Substitutions in an antibody Fv against a RelE/ParE family toxin

The starting design is an antibody Fv, modelled against a bacterial type II toxin-antitoxin system toxin of the RelE/ParE family.

Target: MRVVRYHPEAREEFLRQVAWYAGFSTRLAERYDRAVRKAEVQAAEAPEQWPPYSFRTRRIIDRTFKFSLVYFHNENEIYVVALAPMQRKPAYWKARLSDG

Starting design: VH: EVQLQESGPSLVKPSQTLSLTCSVTGDSKSSGILSWIRKFPGNKLEYMGYIIFETMTQYHPSLKSRISITRDTSKNQYYLQLNSVTTEDTATYYCARGNLEYWGQGTSVTVSS VL: DIVLTQSPATLSVTPGDSVSLSCRASQSVDDFLHWYQQKSHESPRLLIKYASTSLSGIPSRFSGSGSGTDFTLSINSVETEDFGMYFCQQEDINGDTFGGGTKLEIK

Predicted structure:
């Protein structure tokens, strides 16, 4: 099974969103965490089944928590570049690709 | 503006490894996706693969068993290796950045005894 | 592999004519289809990305349309610098592929 890795800013997005939901209830934060993990498993198991997105990424949309798991993939790994909220400007994460 | 320059041998013998370098210069606001593309005699273009984030590579399935794309972190240079070449690998090789937005001038490689 | 079939293979026109170049995919690529121009002794140049989005600096006489399997590059009022090869390219379903090209030449 492919290893899942996160861009540091995508990891920050995850942690920030978990904390935000936890402010309402621990149960809501746990549901969000499960939704993200489900998307990770979906990407790792069959990365090519999910729609292509900009800049050679693919995305998995979660309609309950309204985010997209935006990722690159190869045979060994999934690299998550964003947990993109639906209300953010498309490709706001583009700067993360210029890692030099 | 970003500029790309391919370099390497123009002649390689069958069964050897083709090694090419892409040197990237200039300030770029484009994505860091670095791709290799080749053009065969007869104007057929083939996408070979890309690298991003130092080690995230994606290769065309037909080349997976013998291609490697790497980056030198201390230089803004990228490398293509293609193992076990045959005469069918004779082509002009290009590197491109920003998901094929900026292209190098290309380097011609002939595979021949 | 997704096969991209470009037609016609050669298109002979007089400057000032308007033309349409076709790219047909063997299966849907949604809008992940890009167009390139390559003049003699030059590298390819990206003209249109995602079927219809022009890059900055591309003359407005170039436009792209289509989705799914049928795509068109249109050139309104061809200029002498437009002669050369035109390629379509699909992005990343089972490996990127390019079409065989359309040669735009002077009549």
């Amino acid at each position: 099974m492919r290893v899942v890795r996160y861009h540091p800013e995508a990891r920050e997005e995850f942690l920030r969103q978990v904390a935000w939901y936890a402010g309402f209830s621990t149960r809501l934060a746990e549901r969000y965490d499960r939704a993200v993990r489900k998307a990770e498993v979906q990407a790792a198991e069959a990365p090519e089944q999910w729609p292509p997105y900009s800049f050679r990424t693919r995305r998995i949309i979660d309609r309950t928590f309204k985010f997209s798991l935006v990722y690159f993939h190869n045979e060994n790994e999934i690299y998550v570049v964003a947990l993109a909220p639906m209300q953010r400007k498309p490709a706001y994460w583009k700067a993360r690709l210029s890692d030099g | 503006e970003v500029q790309l320059q391919e370099s390497g041998p123009s002649l390689v013998k069958p069964s050897q490894t083709l090694s090419l370098t892409c040197s990237v210069t200039g300030d770029s606001k484009s994505s860091g996706i670095l791709s290799w593309i080749r053009k065969f005699p007869g104007n057929k273009l083939e996408y070979m693969g890309y690298i991003i984030f130092e080690t995230m590579t994606q290769y065309h399935p037909s080349l997976k068993s013998r291609i490697s794309i790497t980056r030198d972190t201390s230089k803004n240079q990228y490398y293509l290796q293609l193992n076990s070449v045959t005469t069918e690998d004779t082509a002009t090789y290009y590197c491109a950045r920003g998901n094929l937005e900026y292209w190098g001038q290309g380097t011609s490689v002939t595979v021949s005894s | 592999d997704i096969v991209l079939t470009q037609s016609p293979a050669t298109l002979s026109v007089t400057p000032g004519d308007s033309v349409s170049l076709s790219c047909r995919a063997s299966q849907s690529v949604d809008d992940f289809l890009h167009w390139y121009q390559q003049k003699s002794h030059e590298s390819p140049r990206l003209l249109i990305k995602y079927a219809s989005t022009s890059l900055s600096g591309i003359p407005s006489r170039f436009s792209g349309s289509g989705s799914g399997t049928d795509f068109t590059l249109s050139i309104n009022s061809v200029e002498t610098e437009d002669f050369g090869m035109y390629f379509c390219q699909q992005e990343d379903i089972n490996g990127d592929t390019f079409g065989g090209g359309t040669k735009l030449e002077i009549k």

Positions run sequentially along each chain, not by an antibody numbering scheme. Binder residues are marked VH or VL, and unmarked residues are the target's. All structures and binding effects here are computed, not measured.

CDR-H2 lies across the target's strands around F72 and Y79, while CDR-H1 meets L97 and S98. VH N99 and VL D96 make polar contacts with R56, and VL F32 rests on P52 and Y53. Each round alters the template, meaning the best design so far.

1. VL I93 only grazes the target's P52 and R58. Would I to S at position 93 likely compromise the binder's hold? Unlikely; the hold is predicted to tighten, and this becomes the template. The serine hydrogen-bonds to R58, suggesting that a small polar group suits this charged neighbour better than a hydrocarbon does.

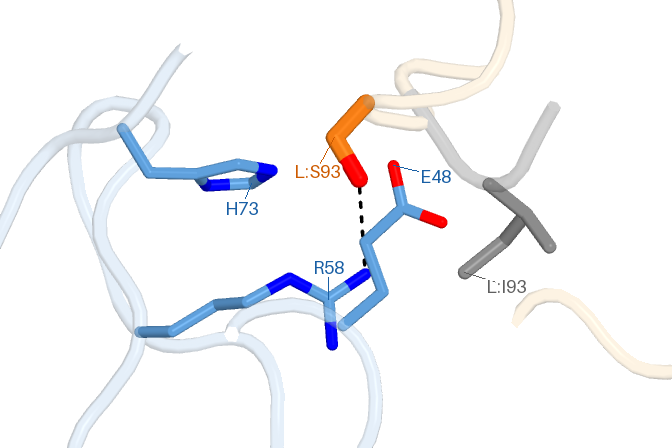
VL I to S at position 93 near the target's E48, R58 and H73, with the old binder laid onto the new pose, the old side chain gray, the new one orange and target residues blue. The close-ups each come from a single predicted structure, whose polar contacts are dashed; the text follows the consensus of the predictions, so the two can differ.

2. VH F53 packs against H7, F72, Y79 and L97. If we introduce F to H at position 53, does predicted binding go down? Yes, it drops. Histidine hydrogen-bonds to Y79 and the backbone of R96, L97 and S98, but loses H7 and F72. Polar bonds apparently cannot replace packing in this largely hydrophobic patch.

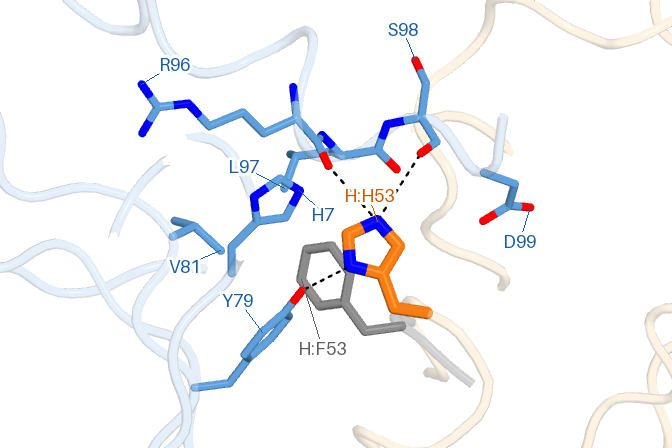
VH F to H at position 53, with the target's H7, Y79, R96, L97 and S98.

3. The template keeps VH F53 and its packing. Does F to V at position 53 enhance predicted binding? No, it reduces it sharply. Valine reaches only Y79, and VH S31 and VH I52 lose touch with L97. Being hydrophobic seems insufficient without the size to span the patch.

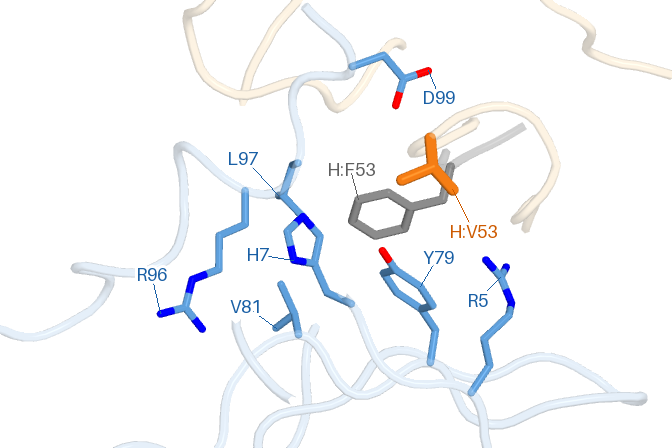
VH F to V at position 53, with the target's H7, Y79 and L97.

4. VH M56 lies against F72, H73, N74 and E77. Would M to L at position 56 likely weaken the hold? Unlikely; it probably stays about the same, and the template stands. Leucine covers F72, E77 and Y79, plausibly an even trade between nonpolar side chains of similar size.

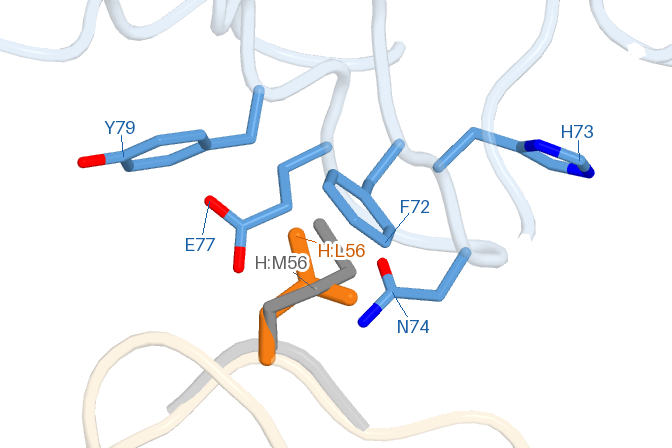
VH M to L at position 56, with the target's F72, H73, N74, E77 and Y79.

5. VH S28 brushes S98, and VH G32 forms a backbone hydrogen bond with L97. If we introduce S to Q at position 28 and G to T at position 32, does predicted binding go down? Yes, it falls. The glutamine finds no stable partner and the threonine keeps the backbone bond, while VH I52 loses F72 and L97. Replacing glycine may disturb the loop, but neither substitution is tested alone.

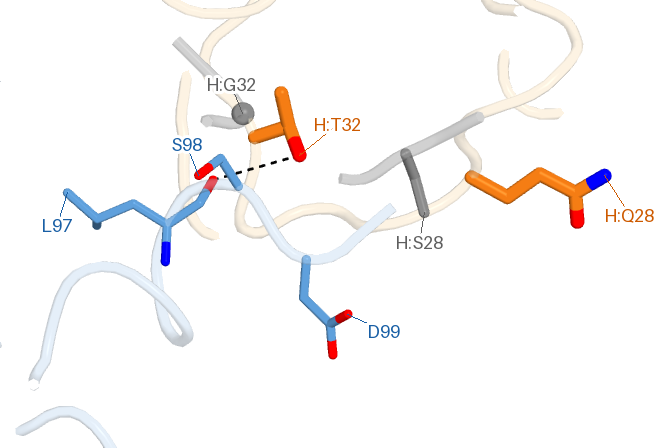
VH S to Q at position 28 and G to T at position 32, with the target's L97, S98 and D99.

6. VH I33 rests against R56. Does I to F at position 33 enhance predicted binding? Yes, and the variant becomes the template. The ring touches F55 and F72 as well as R56, and VL E91 gains hydrogen bonds to the backbone of F55 and R56. The larger side chain probably fills space between the target's aromatic rings.

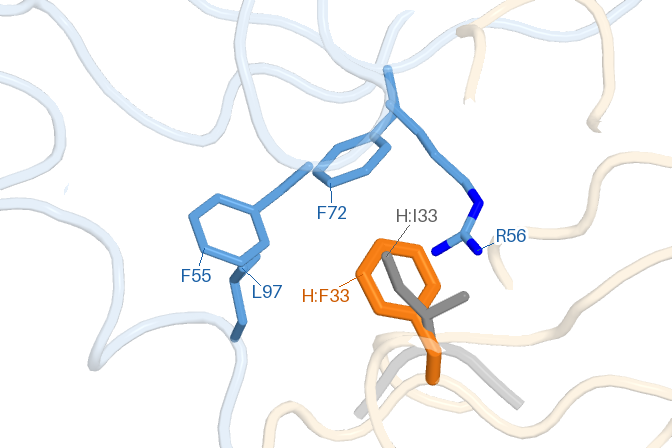
VH I to F at position 33, with the target's F55, R56 and F72.

7. VH M56 now contacts F72, H73, N74, E77 and Y79, and VH Q58 hydrogen-bonds to the H73 backbone. Would M to F at position 56 with Q to N at position 58 likely compromise the hold? Unlikely; it would probably tighten, so both enter the template. Each keeps its predecessor's partners, and VL S93 gains packing against H73. A flat ring may fit the surface more closely, though this round cannot divide the credit.

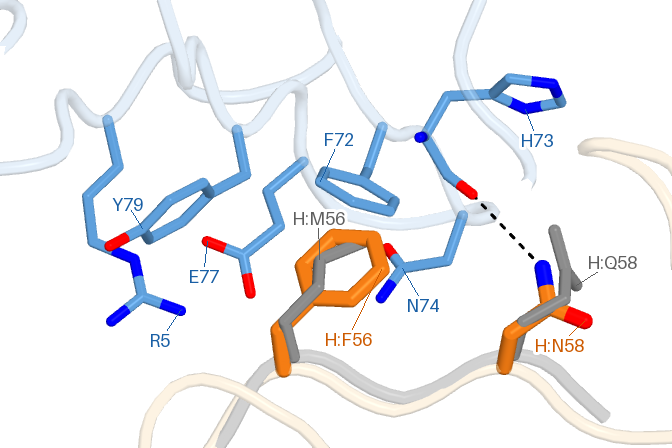
VH M to F at position 56 and Q to N at position 58, with the target's F72, H73, N74, E77 and Y79.

8. VL F32 sits on P52, Y53 and S54. With F to N at position 32, does predicted binding go down? No, it holds roughly steady, and the template is unchanged. Asparagine only skims Y53, and VH F33 loses F55. The contacts do not explain why this costs so little.

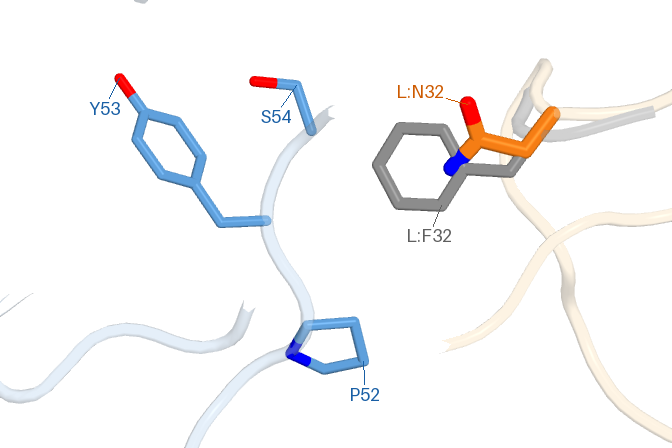
VL F to N at position 32, with the target's P52, Y53 and S54.

9. VH S31 touches L97. Does S to I at position 31 enhance predicted binding? No, it is essentially unaltered, so serine stays. Isoleucine reaches F55 and K94 as well as L97, but the added contacts may be too exposed to contribute much.

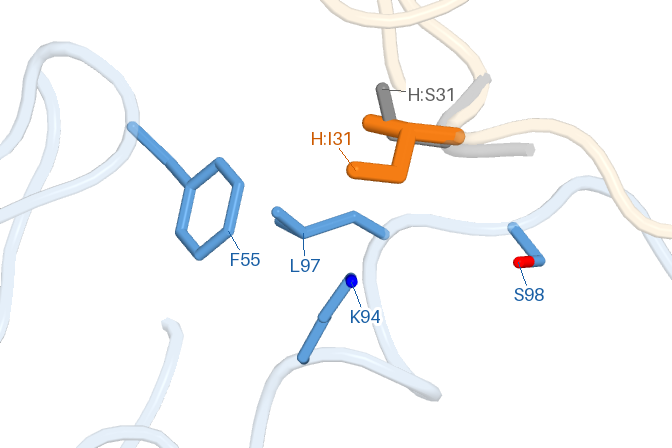
VH S to I at position 31, with the target's F55, K94 and L97.

10. VH F53 packs against H7, F72, Y79 and L97, and VL D92 forms a salt bridge with R58. Would F to W at VH position 53 with D to W at VL position 92 likely loosen the hold? Yes, the hold is predicted to weaken. VH W53 gains V81 and a bond to the R96 backbone but loses L97. VL W92 meets P52 and bonds to R58 through its backbone, without the salt bridge. Excess bulk, lost charge or both could be responsible.

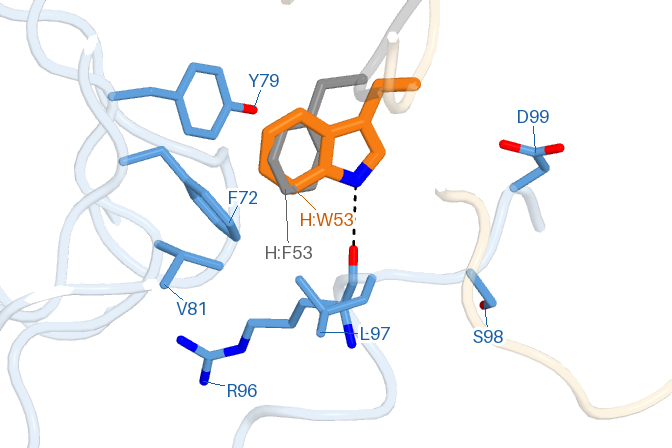
VH F to W at position 53, with the target's F72, Y79, V81, R96 and L97.

11. VH F56 covers F72, H73, N74, E77 and Y79. If we introduce F to T at position 56, does predicted binding go down? Yes, it drops steeply. Threonine offers only a hydrogen bond to E77, and VH T55 loses its bond to R5. The small side chain probably leaves too much of this surface uncovered.

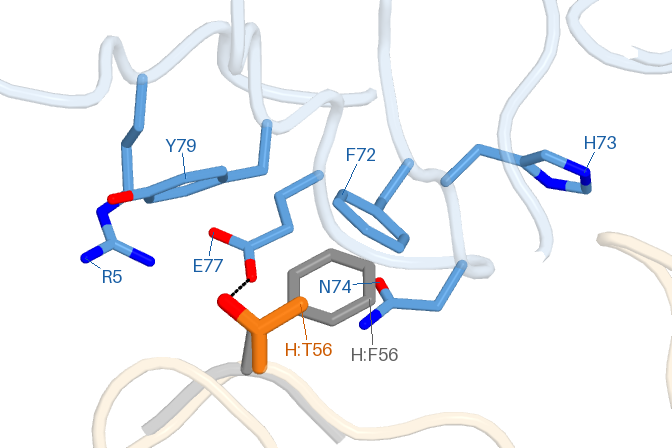
VH F to T at position 56, with the target's R5, F72, E77 and Y79.

12. The template still has VH F56 on that surface. Does F to M at position 56, keeping VH N58, enhance predicted binding? No, it reduces it. Methionine touches the same residues, so the ring's advantage may lie in rigidity or closeness of fit. This reversal isolates a benefit from the phenylalanine of round 7.

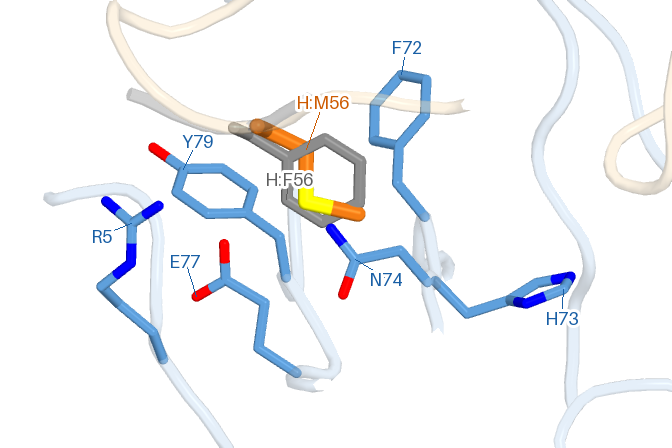
VH F to M at position 56, with the target's F72, H73, N74, E77 and Y79.

13. VH I52 leans on L97, and VH N99 hydrogen-bonds to R56. Would I to M at position 52 with N to W at position 99 likely compromise the hold? Yes, probably severely. Methionine meets F72 instead of L97, and tryptophan gives up R56 for F55 and L97. VH S31, VH F33 and VH F53 lose contacts with those same hydrophobic residues. This suggests crowding, though neither substitution can be singled out.

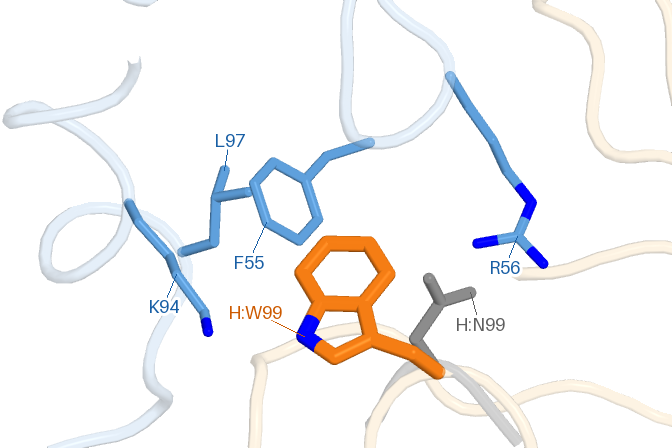
VH N to W at position 99, with the target's F55, R56 and L97.

14. VL N94 rests against E48. With N to R at position 94, does predicted binding go down? No, it stays about level, and the template is kept. Arginine still touches E48 but also approaches the positive R58, so attraction and repulsion may cancel.

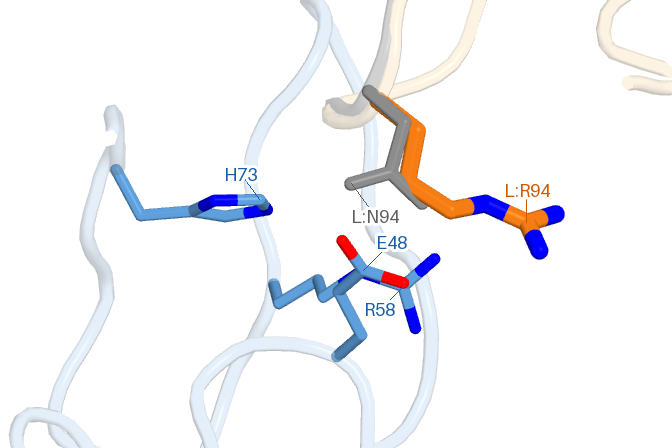
VL N to R at position 94, with the target's E48 and R58.

15. VL E91 hydrogen-bonds to the backbone of F55 and R56. Does E to L at position 91 enhance predicted binding? No, it reduces it greatly. Leucine packs against R56 without those bonds, while VH F33 loses F55 and VL S93 its packing on H73. A nonpolar side chain probably leaves the target's backbone without a partner.

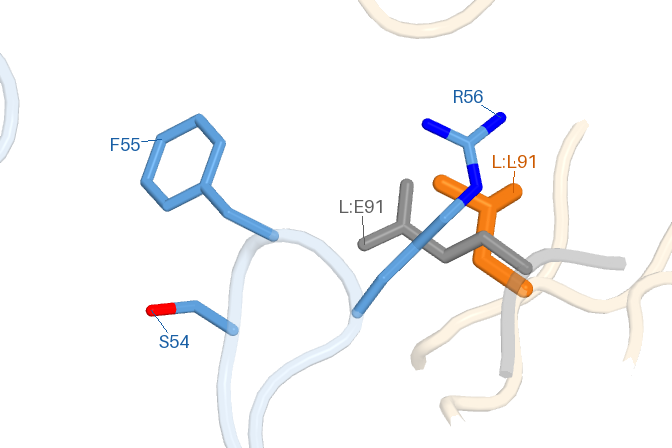
VL E to L at position 91, with the target's S54, F55 and R56.

The best design overall is the template from round 7, predicted to bind far better than the start and with a confidently modelled interface. It carries I to S at VL position 93 and, in VH, I to F at position 33, M to F at position 56 and Q to N at position 58.

Final design: VH: EVQLQESGPSLVKPSQTLSLTCSVTGDSKSSGFLSWIRKFPGNKLEYMGYIIFETFTNYHPSLKSRISITRDTSKNQYYLQLNSVTTEDTATYYCARGNLEYWGQGTSVTVSS VL: DIVLTQSPATLSVTPGDSVSLSCRASQSVDDFLHWYQQKSHESPRLLIKYASTSLSGIPSRFSGSGSGTDFTLSINSVETEDFGMYFCQQEDSNGDTFGGGTKLEIK

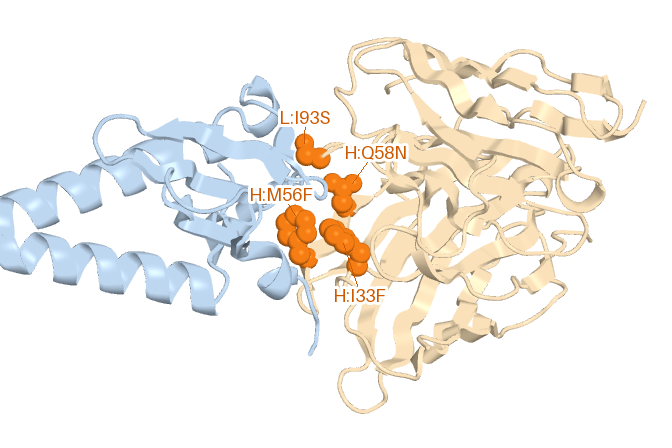
The whole final complex, with the target pale blue, the binder pale orange and side chains that differ from the start as orange spheres.

What does this target want from a binder? The predictions favor phenylalanines around its F72: VH F33 toward F55, VH F53 between H7, Y79 and L97, and VH F56 along the stretch from F72 to Y79. Around the target's F55 to R58 they favor polar partners, with VL E91 bonding to the backbone and a small VL S93 bonding to R58. The best design also keeps VL D92 paired with R58, and VL D96 and VH N99 with R56, though these are not tested individually.

The predictions argue against smaller or more polar side chains at VH positions 53 and 56, and against replacing VL E91 with a hydrophobic residue. They also disfavor the paired substitutions that add bulk at VH positions 28 and 32, VH positions 52 and 99, and VH position 53 with VL position 92. VH position 31 and VL positions 32 and 94 tolerate the substitutions tried, with no clear predicted gain.